Target, the bacterial regulatory protein RecX: MNLLARREHSRWELLRKLRRRFSDDQLLATELQRLTNENLQSDERYAQSYAWQRSGRGYGPLRVRQEMRERGLSDSEIASAFDNVELDWFALATEAFHKKFGDPAPVDLKEKARRIRFMQYRGFSAEHYQHLVDD

Starting nanobody: QVQLQESGGGLVQAGGSLRLSCAASGRTSSIAAMGWFRQAPGTEREFVAAIQWSVDSAYYADSVKGRFTISIDKAKNTVYLQMNSLKPEDTAVYYCAAVGDDSDDLGFSYWGQGTQVTVSS

A model of the two together, with the target as the first chain:
Amino acid sequence: MNLLARREHSRWELLRKLRRRFSDDQLLATELQRLTNENLQSDERYAQSYAWQRSGRGYGPLRVRQEMRERGLSDSEIASAFDNVELDWFALATEAFHKKFGDPAPVDLKEKARRIRFMQYRGFSAEHYQHLVDD
Amino acid sequence: QVQLQESGGGLVQAGGSLRLSCAASGRTSSIAAMGWFRQAPGTEREFVAAIQWSVDSAYYADSVKGRFTISIDKAKNTVYLQMNSLKPEDTAVYYCAAVGDDSDDLGFSYWGQGTQVTVSS
Repeated sequence: MNLLARREHSRWELLRKLRRRFSDDQLLATELQRLTNENLQSDERYAQSYAWQRSGRGYGPLRVRQEMRERGLSDSEIASAFDNVELDWFALATEAFHKKFGDPAPVDLKEKARRIRFMQYRGFSAEHYQHLVDD
Repeated sequence: QVQLQESGGGLVQAGGSLRLSCAASGRTSSIAAMGWFRQAPGTEREFVAAIQWSVDSAYYADSVKGRFTISIDKAKNTVYLQMNSLKPEDTAVYYCAAVGDDSDDLGFSYWGQGTQVTVSS
């Protein structure tokens, strides 16, 4: 299966691999066109697999989107992947918070700021975690 | 550091059902997801289904949607694959696999030894 396999590649990753194999620009252009025609769905499958796997590791949508852009996916491909995998970012933020800090509880301002920074580092937005850090 | 042990394979008539189990042991706190792959002789290993460890998010290959259900029992560190309406083309060795939280790369890092499923017509 291509959705969760290590062999999924974005178009940009395929181009980088092809440049290592083909020094002749004419051969590279021909092979890239063939792979594009055969694998238009592979960027969609790659995006869905990426979003699904990274969110399961406790990363939020802001970080996952940025990682996907760095791998050459467009904003529309990223949005489509998030829609297709139907991720519950509120549930994912709650689980990431609980794994790191346990159940929500009132804490002093230094600890509250530390907790907010962790959730932001993981790539969650305030709407996803605000209820976990509000008094 | 994660060991996976499959069970529940066997011989079944077409149209029948079978439930596979995969128990995880070792450093199970590092598991982010678990899933099932299968391989028939002379073919590449193919994805069947996967489920996130933390939340109820499951993914299925198109060929098994509606017939197979993946589920998890976190207390037993076990993932299940309920296979209904089995067809001869489902015949394969089924492998349990797990994704650890220790890599930025996509893919499954831990694998079981496999369990044979044979669907006779």

The site considered here comprised RecX's N-terminal residues, a helical stretch from Arg45 to Arg57, and a loop and helix from Val85 to Lys99. The starting nanobody had no reliable pose on it. All structures and changes in binding were computational predictions, and none was confirmed by measurement. Numbering runs sequentially along each chain, and every replacement is in the nanobody.

## Step 1

A32L in CDR1 was combined with Y59F in CDR2 and D101L and S103D in CDR3. Without a settled pose, the old residues had no assignable contacts. The variant was predicted to bind worse than the starting design. It also lacked a reliable pose, so contacts could not explain the decline.

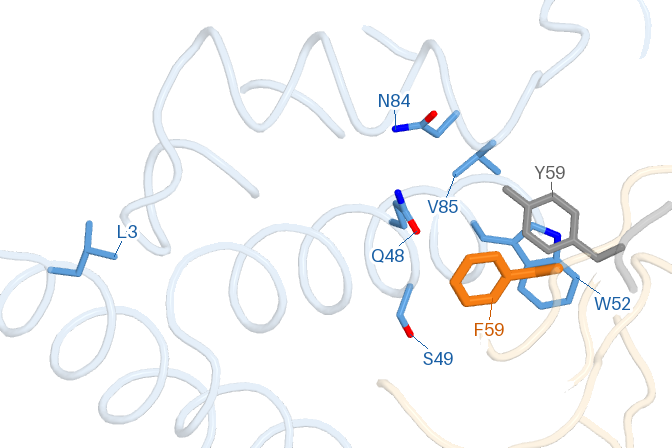
Y59F near RecX Leu3, Trp52 and Val85, with the old side chain gray, the new one orange and target residues blue. Throughout, dashed lines are the polar contacts of just the one model drawn; some don't hold up in repeat predictions, and the text doesn't count them.

## Step 2

Again from the starting design, Q52N and S57N altered CDR2, while D105S and L106E altered CDR3. None of these positions had a known partner. The set was predicted to diminish binding. No dependable pose emerged to suggest a cause, and the starting design was kept.

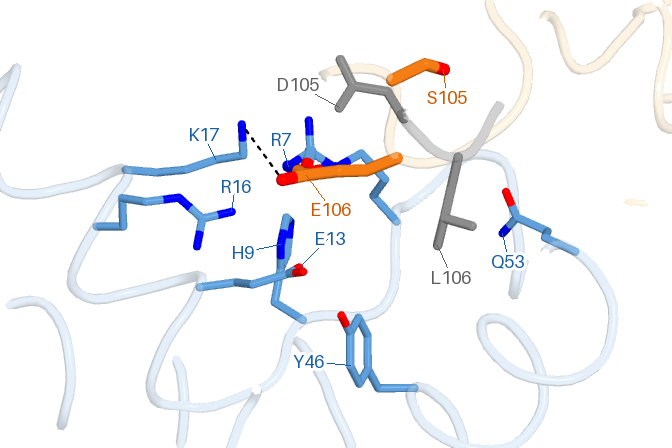
L106E and D105S with RecX Arg7, Arg16, Tyr46 and Gln53.

## Step 3

A32N in CDR1 accompanied I51T, Q52M and A58W in CDR2, all at positions without established contacts. Together they were predicted to boost binding, and this became the best design so far.

A defined pose appeared. The nanobody's Asn32 hydrogen-bonded to RecX Lys99, and its Met52 packed against RecX Trp52, Gly56 and Leu92. The new Thr51 and Trp58 only grazed the target's tryptophan. Flexible, nonpolar methionine plausibly suited that hydrophobic patch, although no single replacement could be credited.

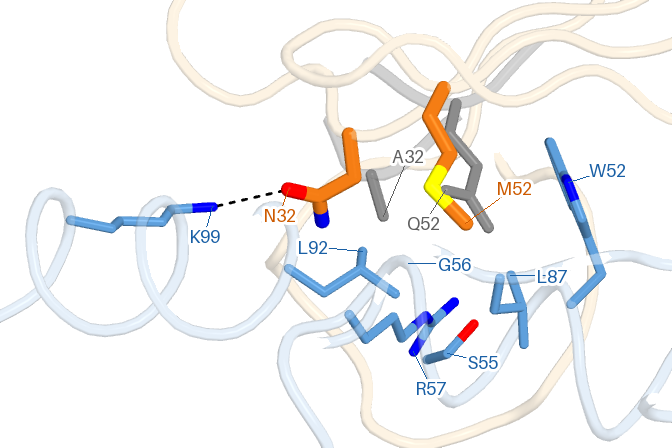
Q52M and A32N with RecX Trp52, Gly56, Leu92 and Lys99.

## Step 4

G107N added a side chain to a CDR3 glycine whose backbone hydrogen-bonded to RecX Gln53. The result was predicted to bind worse and was set aside.

Asn107 bonded to RecX Arg7 instead. The nanobody's Gly100 and Leu106 gained contacts with RecX Arg57, but its Asp105 lost a backbone bond to that arginine. Glycine may have permitted a loop shape that asparagine disturbed.

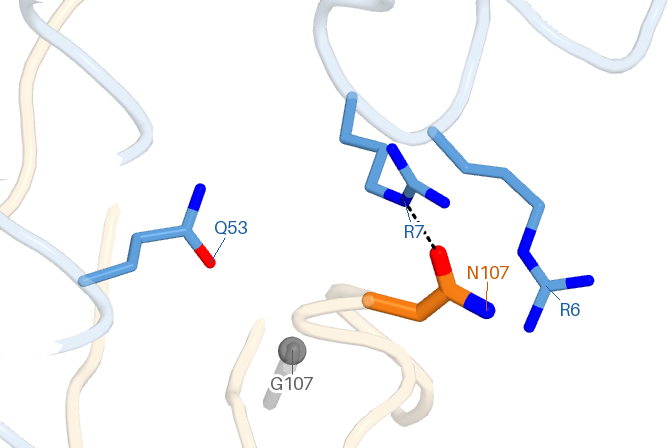
G107N with RecX Arg6, Arg7 and Gln53.

## Step 5

A50E and M52F changed two CDR2 residues that packed on RecX Trp52. In CDR3, V99T and S103K replaced a valine that brushed RecX Arg57 and a serine whose backbone bonded to it. This combination was predicted to diminish binding sharply and was dropped.

No reliable pose remained. A charged glutamate against the target's tryptophan, or a lysine near its arginine, could have been unfavorable, but the four effects were inseparable.

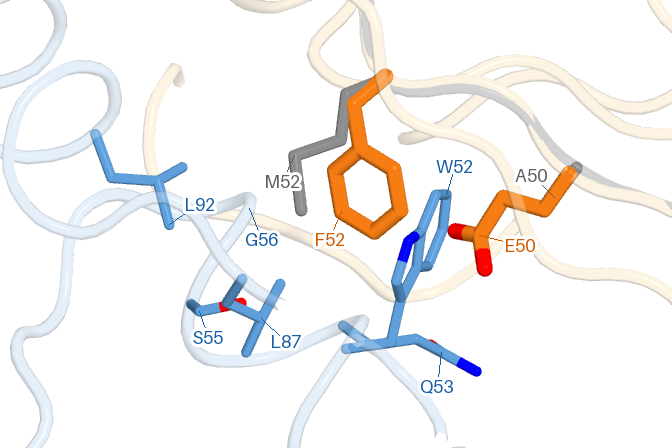
M52F and A50E, laid onto the earlier design's pose, with RecX Trp52, Gln53 and Leu92.

## Step 6

D56R and W58N both lay in CDR2, where Asp56 had no steady target contact and Trp58 only skimmed RecX Trp52. The pair was predicted to boost binding, and both were carried forward.

Arg56 likewise found no steady partner, and Asn58 remained marginal. Farther away, the nanobody's Phe108 gained a backbone-to-backbone hydrogen bond with RecX Met1. Any benefit was probably indirect, since local contacts did not explain it.

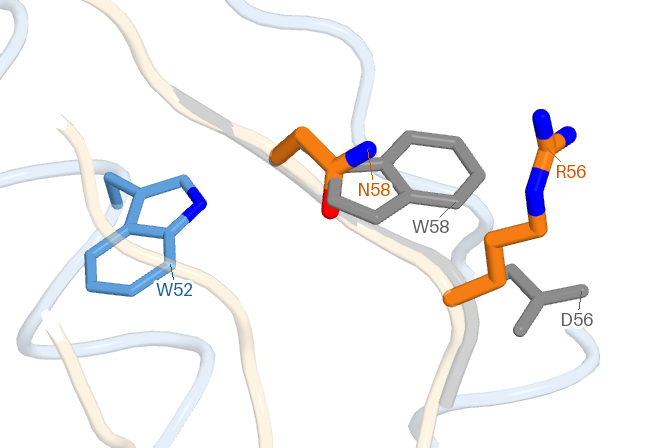
W58N and D56R with RecX Trp52.

## Step 7

N32Y replaced the asparagine bonded to RecX Lys99. With it came T51I and N58T, at the fringe of RecX Trp52, and R56S, at a position with no steady contact. The variant was predicted to bind worse than the step 6 design, which stayed in place.

Tyr32 packed on RecX Arg57 instead of bonding to the lysine, while the other three positions changed little. The nanobody's Ser54 and Ser57 lost hydrogen bonds to RecX Glu95 and the Glu86 backbone, respectively. The new packing apparently did not repay these polar losses.

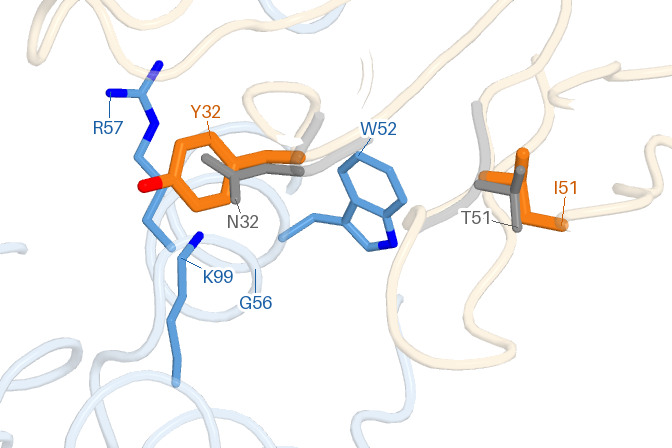
N32Y and T51I with RecX Trp52, Arg57 and Lys99.

## Step 8

A50F alone enlarged the CDR2 alanine that packed against RecX Trp52. Predicted binding was far worse, and the alanine stayed. The variant had no dependable pose. A methyl group probably fitted beside the target's indole ring where a phenyl ring had no room.

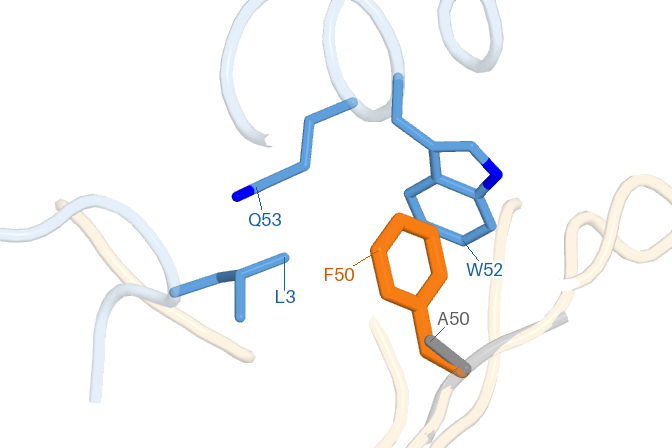
A50F, laid onto the earlier design's pose, with RecX Leu3, Trp52 and Gln53.

## Step 9

N32H, M52V, Y59N and L106S spanned all three CDRs. Asn32 had bonded to RecX Lys99, and Met52 had packed on RecX Trp52 and Gly56. Tyr59 had lain against the target's Leu3, Gln48, Ser49, Trp52 and Val85, and Leu106 against its Leu4, Tyr50, Gln53 and Arg54.

The set was predicted to diminish binding greatly and was discarded. The pose became uncertain, plausibly because shrinking three packing side chains removed too much nonpolar surface.

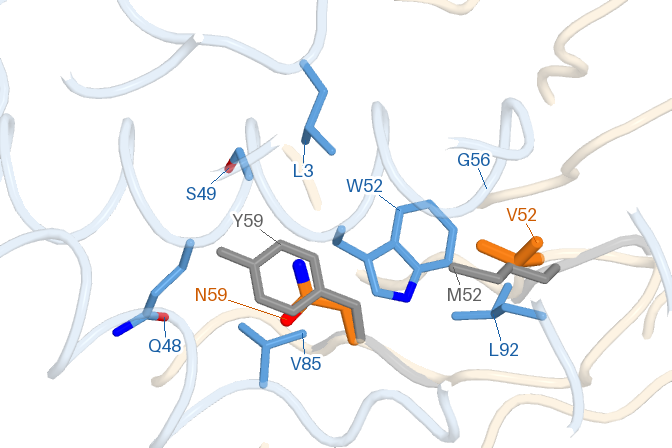
Y59N and M52V, laid onto the earlier design's pose, with RecX Leu3, Trp52 and Val85.

## Step 10

N32F changed only the CDR1 asparagine that bonded to RecX Lys99. This nanobody was predicted to bind worse, so Asn32 was retained.

Like tyrosine earlier, Phe32 packed on RecX Arg57. The nanobody's Asp105 lost its backbone bond to that arginine, and its Phe108 and Trp111 lost contacts with RecX Met1. The ring could not reproduce the amide's hydrogen bond and may also have displaced CDR3.

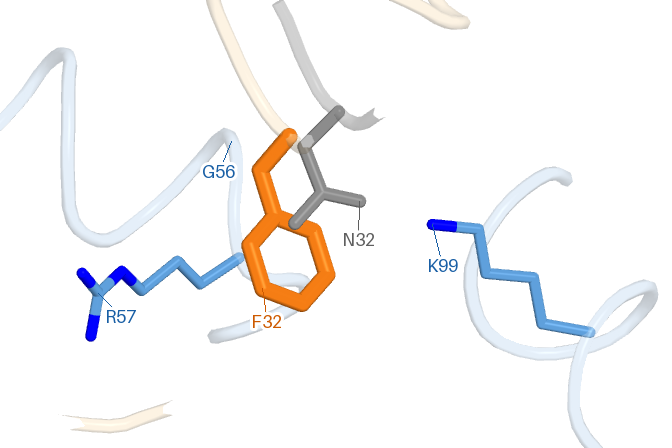
N32F with RecX Gly56, Arg57 and Lys99.

## Step 11

N32A and M52Q restored two starting residues, replacing the partner of RecX Lys99 and the methionine on RecX Trp52 and Gly56. G100D and G107Y replaced CDR3 glycines that respectively grazed RecX Arg57 and bonded to RecX Gln53. A large drop in binding was predicted, and none was kept.

Ala32 had no steady contact, and Asp100 remained peripheral. Gln52 kept the packing and bonded to the backbone of RecX Trp52, a residue that also gained a bond from the nanobody's Ser57. Tyr107 rested on RecX Met1 and Asn2. These gains seemingly failed to offset the lost bonds to the target's Lys99 and Gln53.

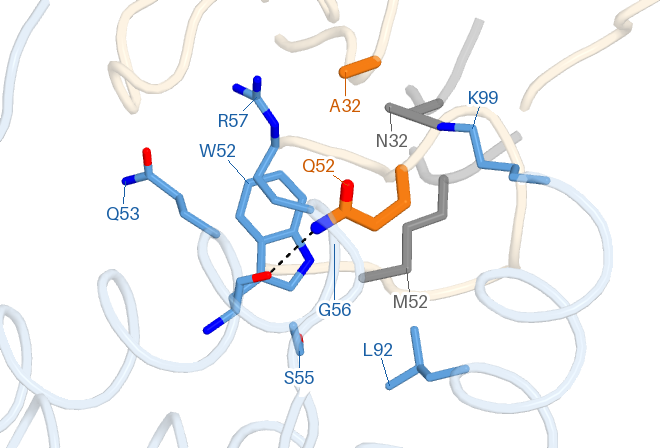
M52Q and N32A with RecX Trp52, Gly56 and Lys99.

## Step 12

G100L placed a branched, nonpolar side chain on the CDR3 glycine that grazed RecX Arg57. It was predicted to boost binding greatly and gave the best design so far.

Leu100 itself made no steady target contact. Elsewhere, the nanobody's Asn32 and Tyr59 gained hydrogen bonds to the backbones of RecX Gly56 and Ser49, respectively, and its Asp101 packed on RecX Lys99. Leucine may have steadied the loop from within, positioning other residues for the target.

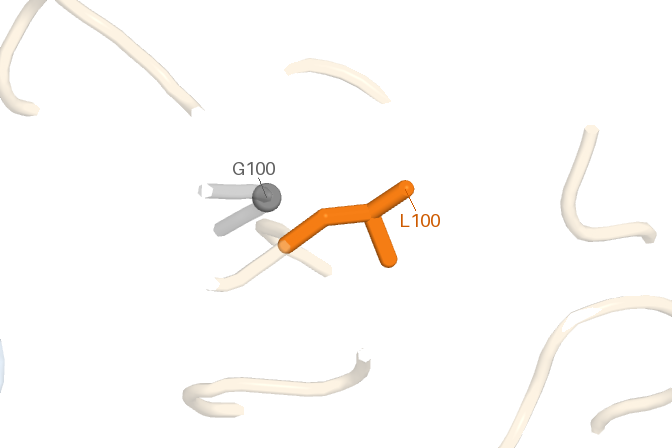
G100L, with no target residue close enough to be drawn.

## Step 13

G107S put a small polar side chain on the glycine whose backbone bonded to RecX Gln53. It was predicted to diminish binding, leaving the step 12 design ahead.

Ser107 lacked that bond and only brushed RecX Met1 and Asn2, while the nanobody's Asp101 lost its packing on RecX Lys99. As with asparagine, a side chain here seemed to disturb the loop.

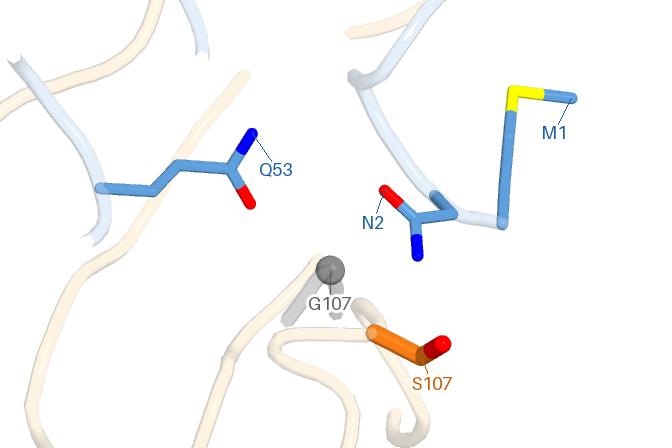
G107S with RecX Met1, Asn2 and Gln53.

## Step 14

A50S altered the alanine against RecX Trp52, and D101E lengthened the aspartate that formed a salt bridge with RecX Lys99. L106W replaced the leucine on RecX Leu4, Tyr50, Gln53 and Arg54, and G107Y the glycine bonded to that glutamine. The variant was predicted to bind far worse and was dropped.

The pose shifted. Ser50 kept its packing, but Glu101 and Tyr107 merely grazed RecX Arg57 and Gln53, respectively, and Trp106 had no steady partner. The framework's Phe37 and Phe47 lost RecX Leu3, and its Arg45 lost RecX Met1. Two adjacent bulky rings may have kept CDR3 from seating.

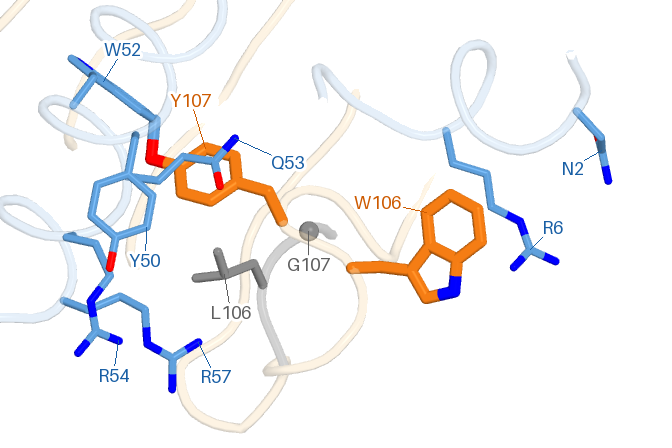
L106W and G107Y with RecX Tyr50, Gln53 and Arg54.

## Step 15

Y59K replaced the tyrosine that packed on RecX Gln48, Ser49, Trp52 and Val85 and bonded to the Ser49 backbone. G107S again replaced the glycine bonded to RecX Gln53. The pair was predicted to diminish binding severely and was not kept.

In a shifted pose, Lys59 packed only on RecX Trp52, and Ser107 on RecX Arg7. The nanobody's Asn32 and Leu106 gained bonds to RecX Gln53, but Asn32 lost its bond to RecX Gly56, and framework contacts with the target's Met1 and Leu3 were lost. Because G107S alone had cost less, losing the broad tyrosine ring probably added to the damage.

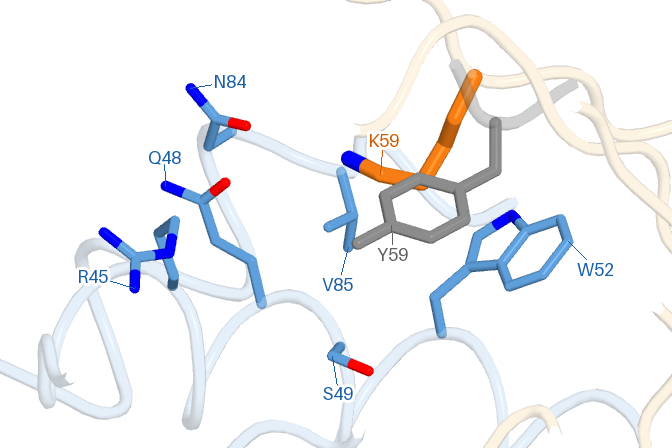
Y59K with RecX Gln48, Ser49, Trp52 and Val85.

## The best design and the target's preferences

The step 12 design was best overall, carrying A32N, I51T, Q52M, D56R, A58N and G100L. It had a confident modelled interface and was predicted to bind far better than the start.

Its sequence: QVQLQESGGGLVQAGGSLRLSCAASGRTSSINAMGWFRQAPGTEREFVAATMWSVRSNYYADSVKGRFTISIDKAKNTVYLQMNSLKPEDTAVYYCAAVLDDSDDLGFSYWGQGTQVTVSS

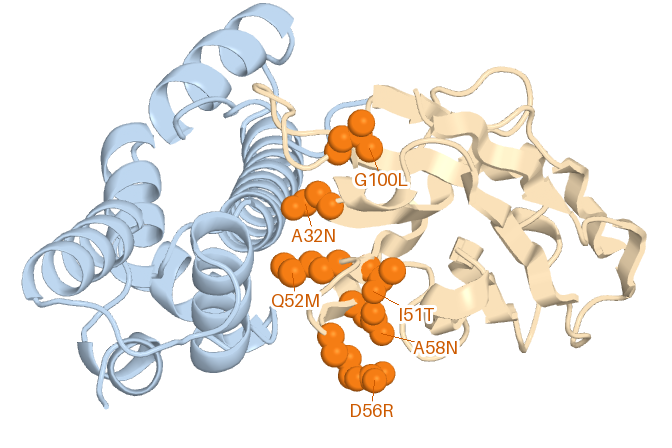
The whole final complex, with RecX pale blue, the nanobody pale orange and side chains that differ from the start as orange spheres.

The predictions favored surrounding RecX Trp52 with a small Ala50, a flexible Met52 and an aromatic Tyr59 from the nanobody. Beside this patch, they favored short polar side chains: Asn32 for the backbone of RecX Gly56, Ser54 for RecX Glu95 and Asp101 for RecX Lys99. In CDR3, the preferred design used Leu106 for packing, Gly107 for a backbone bond to RecX Gln53, and Leu100, apparently for internal support. Its Ser103 and Asp105 backbones held RecX Arg57, while its Phe37, Arg45, Phe47, Phe108 and Trp111 covered the target's Met1 and Leu3.

Single replacements argued most directly against a bulky ring at nanobody position 32 or 50 and against adding a side chain at 107. Combined replacements suggested, less certainly, that giving up Met52, Tyr59, Asp101 or Leu106 was also unfavorable.